Target, a thioredoxin fold domain-containing protein from Acytosteliaceae: MAKQTLRITSTDQFESTVAQALATSDPVFVVFISTLNEDGIFWCPDCRVSDPVFKKAFDELENYCLVECAIQRDGYKGNPEHPYRTHPRIQLKGIPTLMSWKQDTQSKFAEDECGNFEKVSAFLKANL

Starting antibody Fv: VH: EVQLVESGGGLVQPGGSLRLSCAASGFTISSYRIHWVRQAPGKGLEWVASIRSSKGTTSYADSVKGRFTISADTSKNTAYLQMNSLRAEDTAVYYCARQSVVEVYGLFYRLIFYFDYWGQGTLVTVSS VL: DIQMTQSPSSLSASVGDRVTITCRASQSIDDGLAWYQQKPGKAPKLLIYSASKLQSGVPSRFSGSRSGTDFTLTISSLQPEDFATYYCQQVYGTLWTFGQGTKVEIK

Co-folded model of the target and the binder:
């Protein structure tokens, strides 16, 4: 059992990927984060701020599976019908968003706090 | 073998113009961002300009904006720096450098940049 | 704009010494930092990319580390060929800013 990240770029991969994560790992976390722009950095500025915070917080854990859900700007910005926004267990309001994922339950970290290391670290530890 | 060769340096009067060339071999310049970096005598390195010729995107340091123009001719595999309205403080060795990228599959998918190959430099002296 | 503050500006050391050079970024740049070595009359040569990764062909006595916005280049046992000037560079933002350099000289 080790640290791993499963990476998806299409919303239709979400269900199969989290099922795979749950079958092989505990705990399972999900992060909704932007893709990279032409300059190779996250197109979402909040994702740029949160990236080093997430890296530091996840480095404290010994074991996990993270599902990275990369979101392209096209098809997401200004689209209330984006599959992650309408998904009953996700209901995405913004990125980045951090979640803990279980078979029948989930917990969502406050998205406007993803730049706060102490709060992110506490959320991860509470959901091991 | 990846190689960059600068040429076109020389002595020029204040207010004058000069065009530098950066001839590339062993790679196609349209696949990389190319940079000009200068070093005044006895001083450190100063980034000057960059171009991604495949996208036509350019950027400039504030100290040269409006006076210098970076360009590329992909048919000659060569980048250029057109320097106008030259000043004494533009006196430097001018290097061209290739920006390389590596994919990183860490917590999140990321790109890391670095200047992996540099030319030998060409001296520009701006003096009356 | 991202500023890179490099220290010291120069140091004197003997062969076999452990040498440490520091670079501080004015804002978060994650691991977007590279270290270069430059000998007199030569172009800079890449040593370390992504804050801590050794470029191919660079001796293992060189290492890089990061703590927040503070980056460190370490030479564990200085060799005669290591007397040079060292530069850090941020490669996270759009201006690709260099530190001012650290000259490592023979004591």
């Amino acid at each position: 059992m080790a640290k791993q990240t499963l990476r998806i770029t299409s919303t239709d991969q979400f269900e199969s990927t989290v099922a795979q994560a749950l079958a092989t790992s505990d705990p399972v976390f999900v992060v909704f984060i932007s893709t990279l722009n032409e300059d190779g950095i996250f197109w979402c500025p909040d994702c740029r701020v949160s990236d080093p915070v997430f890296k530091k917080a996840f480095d404290e854990l010994e074991n996990y599976c993270l599902v990275e859900c990369a979101i392209q700007r096209d098809g997401y910005k200004g689209n209330p019908e984006h599959p992650y926004r309408t998904h009953p267990r996700i209901q995405l309001k913004g990125i980045p968003t951090l979640m803990s994922w279980k078979q029948d339950t989930q917990s969502k970290f406050a998205e406007d706090e993803c730049g706060n290391f102490e709060k992110v670290s506490a959320f991860l530890k509470a959901n091991l | 073998e990846v190689q960059l060769v600068e040429s076109g340096g020389g002595l020029v009067q204040p207010g004058g113009s000069l065009r530098l060339s950066c001839a590339a071999s062993g790679f196609t310049i349209s696949s990389y961002r190319i940079h000009w970096v200068r070093q005044a005598p006895g001083k450190g390195l100063e980034w000057v300009a960059s171009i991604r010729s495949s996208k036509g995107t350019t950027s400039y340091a504030d100290s040269v904006k409006g006076r210098f123009t970076i360009s590329a001719d992909t048919s000659k595999n060569t980048a250029y720096l057109q320097m106008n309205s030259l000043r004494a403080e533009d006196t430097a060795v001018y290097y061209c450098a290739r920006q390389s990228v590596v994919e990183v599959y860490g917590l999140f998918y990321r790109l890391i940049f670095y200047f992996d190959y540099w030319g030998q430099g060409t001296l520009v002296t701006v003096s009356s | 704009d991202i500023q890179m503050t490099q220290s010291p500006s120069s140091l004197s050391a003997s062969v076999g010494d452990r040498v440490t050079i520091t670079c501080r970024a004015s804002q978060s740049i994650d691991d977007g930092l590279a270290w270069y070595q430059q000998k007199p009359g030569k172009a800079p040569k890449l040593l370390i990319y992504s804050a801590s990764k050794l470029q191919s062909g660079v001796p293992s006595r060189f290492s890089g580390s990061r703590s927040g916005t503070d980056f460190t280049l370490t030479i564990s046992s200085l060799q005669p060929e290591d007397f040079a000037t060292y530069y850090c560079q941020q490669v996270y933002g759009t201006l690709w800013t260099f530190g001012q350099g650290t000259k490592v000289e023979i004591k």

Binder residues carry H: (heavy) or L: (light), numbered sequentially along each chain; target residues have no prefix. The site spanned an acidic loop (Leu36 to Phe42), a helical face (Arg48 to Asp59) and strands bearing Thr5, Arg7, Leu66 and Glu68. Initially, CDR-H3 supplied most of the packing and hydrogen bonded to the strands through its backbone. Nothing was measured experimentally; all structures and binding effects were computational predictions.

With tyrosine in place of L:Ser28 and lysine in place of L:Val91, the binder was predicted to far outbind the starting design. Where serine had grazed Pro52, tyrosine lay against Lys55, Lys56 and Asp59, hydrogen bonding to the last. Lysine reached the Asp59-distant acidic loop, bonding to the Asp39 backbone where valine had made no lasting contact. The pose also shifted, so credit could not be divided. Both mutations were kept.

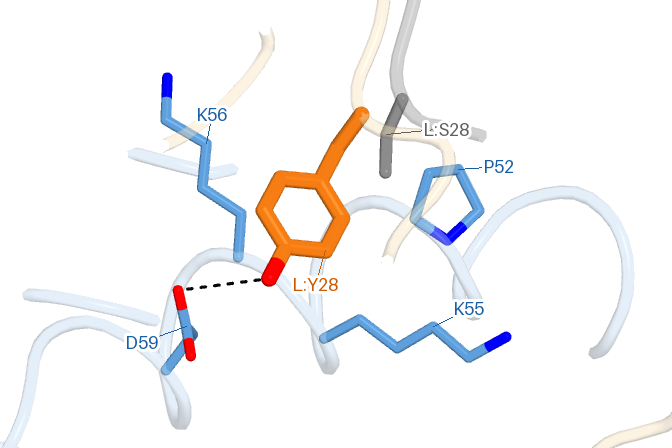
Tyrosine in place of L:Ser28 near Lys55, Lys56 and Asp59, with the old binder laid onto the new pose (old side chain gray, new orange, target residues blue). Each close-up shows one of several predicted models, with close polar atoms joined by dashes; a bond that most other predictions lack is treated as absent in the text.

Isoleucine in place of H:Leu107 and tyrosine in place of H:Phe113 were expected to lower affinity sharply against the best design so far. Isoleucine kept the backbone bond to Thr5 but lost Tyr64. Tyrosine still covered Asp39 and Gly40 and added a hydrogen bond to the Gly40 backbone, which perhaps did not repay stripping water from its hydroxyl. The mutant was dropped.

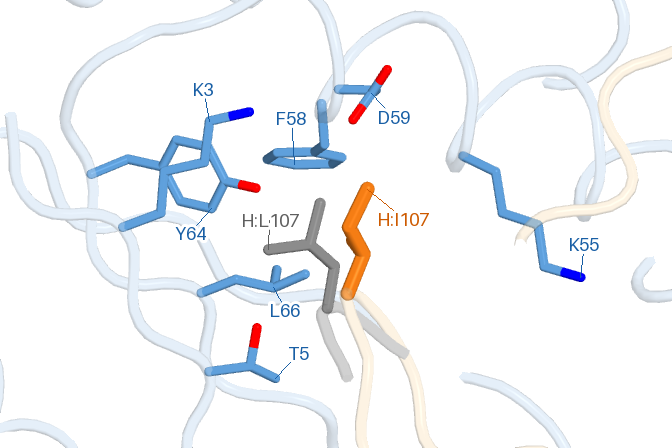
Isoleucine in place of H:Leu107, near Thr5, Phe58, Asp59 and Tyr64.

Leucine in place of H:Phe113, serine in place of L:Tyr28: modelled binding deteriorated greatly. Leucine only brushed Asp39, whereas the flat ring had rested on Asp39 and Gly40, and serine gave up the helix contacts. Salt bridges from H:Arg33 and H:Arg52 to Asp39 also disappeared. Smaller side chains apparently loosened both patches, and neither was retained.

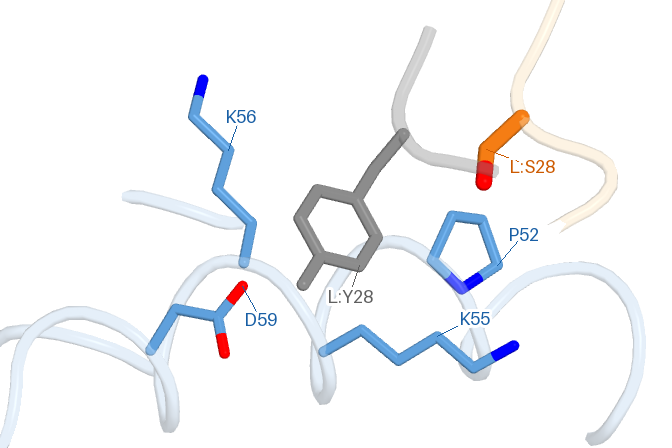
Serine in place of L:Tyr28, beside Pro52, Lys55, Lys56 and Asp59.

When phenylalanine in place of H:Tyr105 and threonine in place of H:Phe108 were introduced, the computed complex was far weaker. No reliable pose emerged, so only the old contacts offered clues. H:Tyr105 had leaned on Arg7, and H:Phe108 had nestled among Phe54, Lys55, Phe58 and Leu66, a largely hydrophobic patch that small, polar threonine probably could not fill. Both mutations were discarded.

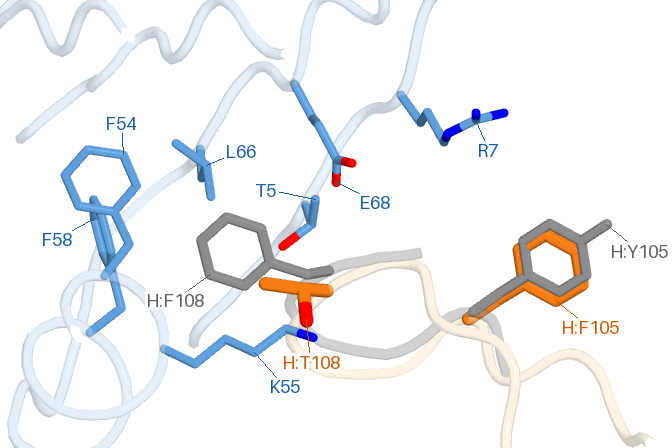
Threonine in place of H:Phe108 and phenylalanine in place of H:Tyr105, with Arg7, Phe54, Phe58 and Leu66.

The predicted outcome for serine in place of H:Thr57 and tryptophan in place of L:Gly93 was a gain over the best design so far. Neither residue at H:57 engaged the target steadily. Glycine had just skimmed Ile41, whereas tryptophan spread across Ile41, Phe42, Arg48 and Asp51, making its broad ring the likelier contributor. Both mutations were carried forward.

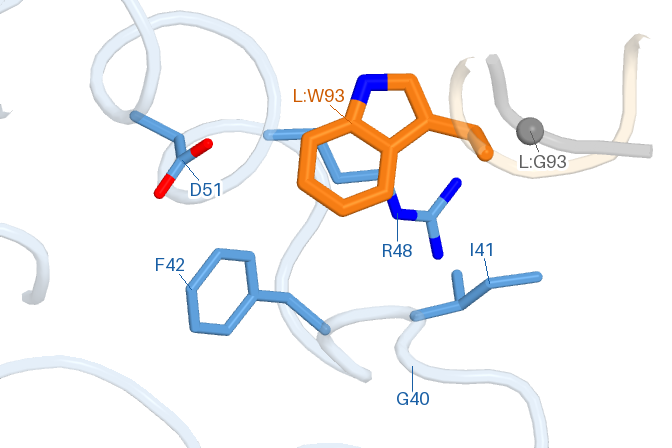
Tryptophan in place of L:Gly93, with Ile41, Phe42, Arg48 and Asp51.

Threonine in place of H:Ser57, with tyrosine in place of H:Phe113, greatly weakened the modelled interaction. H:57 still made no steady contact, which cast suspicion on tyrosine, now present in two poor mutants. It preserved the ring's packing and added bonds to the Glu38 and Gly40 backbones, suggesting that extra hydrogen bonds need not offset the cost of accommodating a hydroxyl. The pair was set aside.

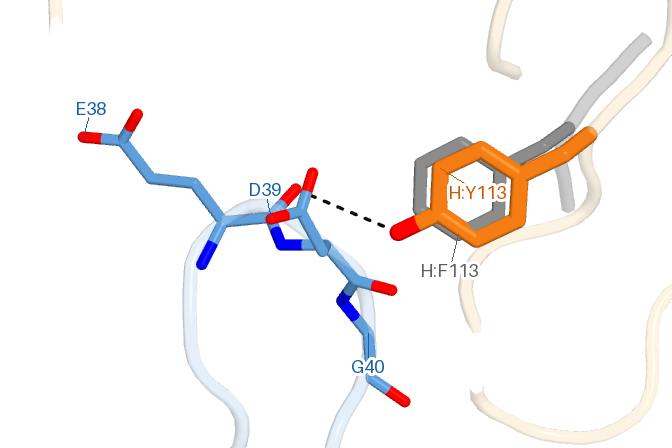
Tyrosine in place of H:Phe113, beside Glu38, Asp39 and Gly40.

With alanine in place of L:Lys91 and phenylalanine in place of L:Trp93, the binder was predicted to fall far short of the best design so far. Its pose was uncertain. Alanine could not supply lysine's hydrogen bond to Asp39, and a smaller ring might have covered less of the patch around Ile41 and Phe42. Neither mutation was kept.

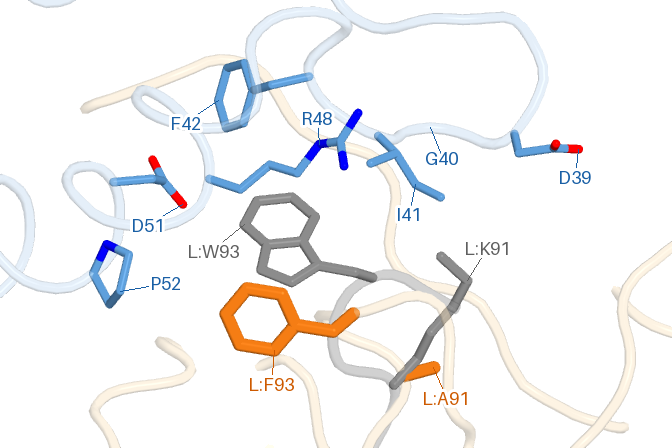
Phenylalanine in place of L:Trp93 and alanine in place of L:Lys91, near Asp39, Ile41, Phe42 and Arg48.

Serine in place of H:Gly106 and aspartate in place of L:Tyr92 were expected to lower affinity. Serine preserved the backbone bond to Arg7, and aspartate lost only tyrosine's glancing contacts with Arg48 and Pro52. These small differences did not explain the loss. The mutant went no further.

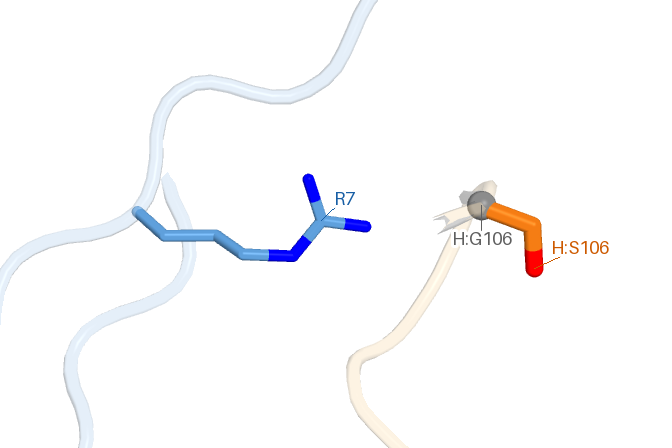
Serine in place of H:Gly106, beside Arg7.

Glycine in place of L:Asp30, asparagine in place of L:Lys91: computed binding deteriorated steeply. The mutant could not be placed with confidence and was rejected. Glycine removed the carboxylate that had paired with Lys55, while asparagine, shorter than lysine and uncharged, may have failed to reach the Asp39 backbone. Either loss could have mattered.

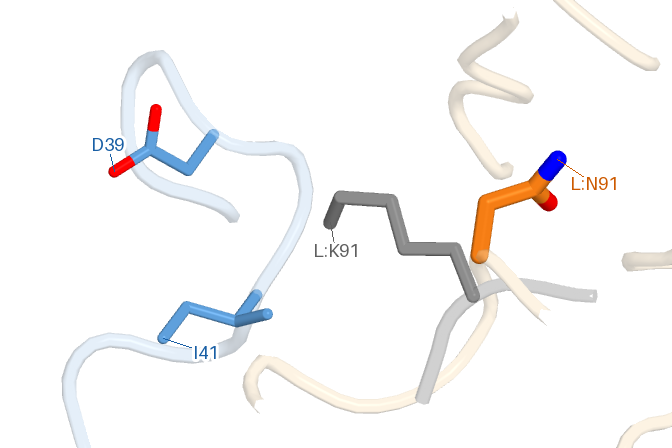
Asparagine in place of L:Lys91, near Asp39 and Ile41.

When isoleucine in place of H:Leu107 and methionine in place of H:Leu111 were introduced, the predicted complex was tighter. Isoleucine retained Lys3 and the backbone bond to Thr5, trading Asp59 for Tyr64. At H:111, leucine had touched only Gly40, while the longer, flexible methionine also reached Leu36 and Glu38, a plausible source of the gain. Both were adopted, and isoleucine's presence here further implicated H:Tyr113 in their earlier joint loss.

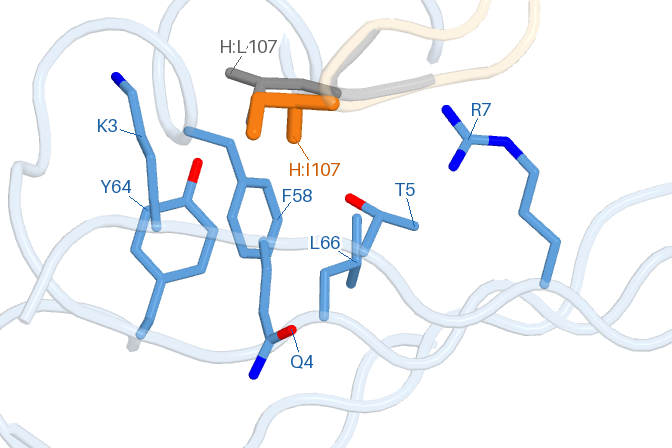
Isoleucine in place of H:Leu107, with Lys3, Thr5, Phe58 and Tyr64.

The computed outcome for serine in place of H:Gln99 and isoleucine in place of L:Tyr28 was about even with the best design so far. Serine lost glutamine's hydrogen bond to Asp39. Isoleucine stayed against Lys55 and Lys56 but relinquished Pro52 and the bond to Asp59. Neither hydrogen bond seemed essential, although repacking of H:Ile107 may have compensated. The mutations were not taken up.

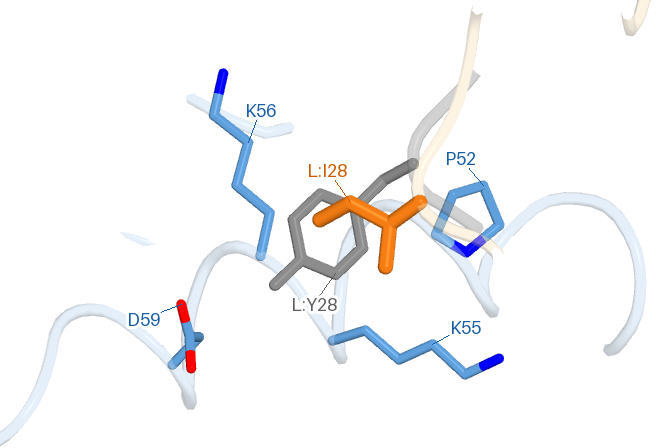
Isoleucine in place of L:Tyr28, beside Pro52, Lys55, Lys56 and Asp59.

Tyrosine in place of H:Ile107, with glycine in place of H:Tyr109, severely weakened the predicted interaction. The new tyrosine held Lys3 and Thr5 but lost Tyr64. Glycine surrendered the packing against Leu36, and its backbone bonded to Arg7 instead of Glu68. Swapping a ring for flexible glycine may have unsettled CDR-H3, and the mutant was abandoned.

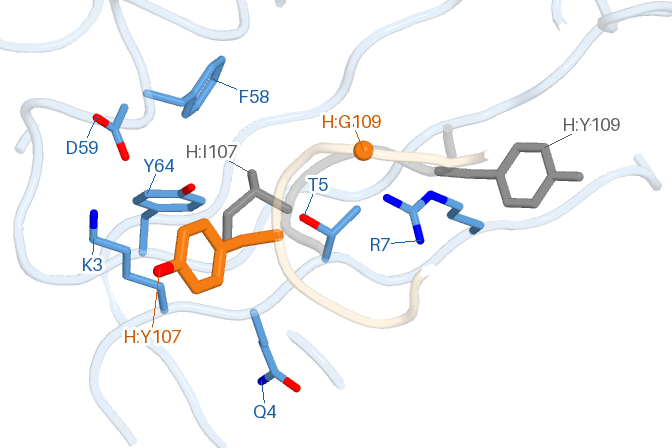
Tyrosine in place of H:Ile107 and glycine in place of H:Tyr109, near Lys3, Thr5, Arg7 and Tyr64.

With arginine in place of H:Gly106 and glycine in place of L:Trp93, the modelled binder underperformed the best design so far. Arginine exchanged the backbone bond to Arg7 for a salt bridge with Asp59, while tryptophan's broad footprint shrank to a faint touch on Ile41. The new charge pair apparently could not cover these losses, and neither mutation stayed.

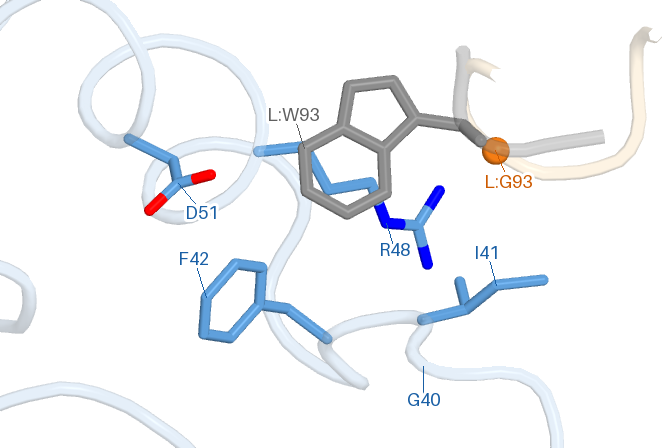
Glycine in place of L:Trp93, with Ile41, Phe42, Arg48 and Asp51.

Tyrosine in place of H:Gly106 and arginine in place of L:Tyr28 were expected to reduce affinity greatly. H:106 again bonded to Asp59 at the expense of Arg7. Arginine scarcely met the helix where L:Tyr28 had packed, possibly because Lys55 and Lys56 repelled it. This pair was also dropped.

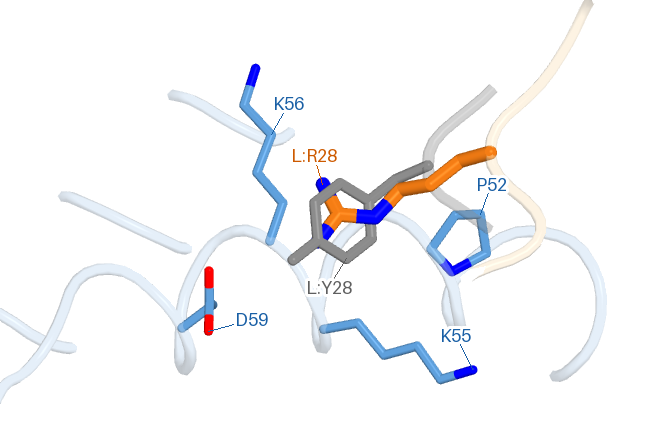
Arginine in place of L:Tyr28, beside Pro52, Lys55, Lys56 and Asp59.

The best design overall carried H:Ser57, H:Ile107, H:Met111, L:Tyr28, L:Lys91 and L:Trp93. It had a confidently modelled interface and was predicted to bind far better than the starting Fv.

Final sequence: VH: EVQLVESGGGLVQPGGSLRLSCAASGFTISSYRIHWVRQAPGKGLEWVASIRSSKGSTSYADSVKGRFTISADTSKNTAYLQMNSLRAEDTAVYYCARQSVVEVYGIFYRMIFYFDYWGQGTLVTVSS VL: DIQMTQSPSSLSASVGDRVTITCRASQYIDDGLAWYQQKPGKAPKLLIYSASKLQSGVPSRFSGSRSGTDFTLTISSLQPEDFATYYCQQKYWTLWTFGQGTKVEIK

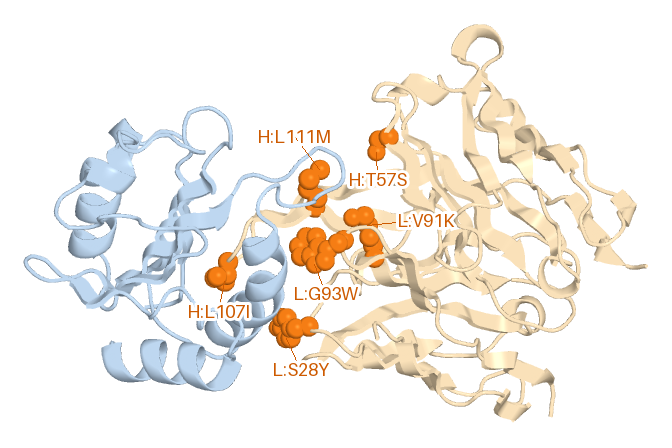
The whole final complex, with the target pale blue, the binder pale orange and side chains that differ from the start as orange spheres.

At the acidic loop, the predictions favored positive partners (H:Arg33, H:Arg52 and L:Lys91) beside nonpolar packing from H:Met111 and H:Phe113. Along the strands, they favored backbone hydrogen bonds from H:Gly106, an aliphatic H:107 and H:Tyr109, with aromatic H:Phe108 against Phe54, Phe58 and Leu66. On the helical face, they favored a broad ring at L:93, aspartate at L:30 near Lys55, and a bulky, uncharged L:28 such as tyrosine or isoleucine.

Because mutations came in pairs, preferences at single positions remained inferences. The disfavored mutants suggested avoiding tyrosine or leucine at H:113, serine or arginine at L:28, larger residues at H:106, and smaller ones at H:108, H:109, L:91 or L:93. Overall, the predictions favored wider packing more consistently than an added hydrogen bond or salt bridge.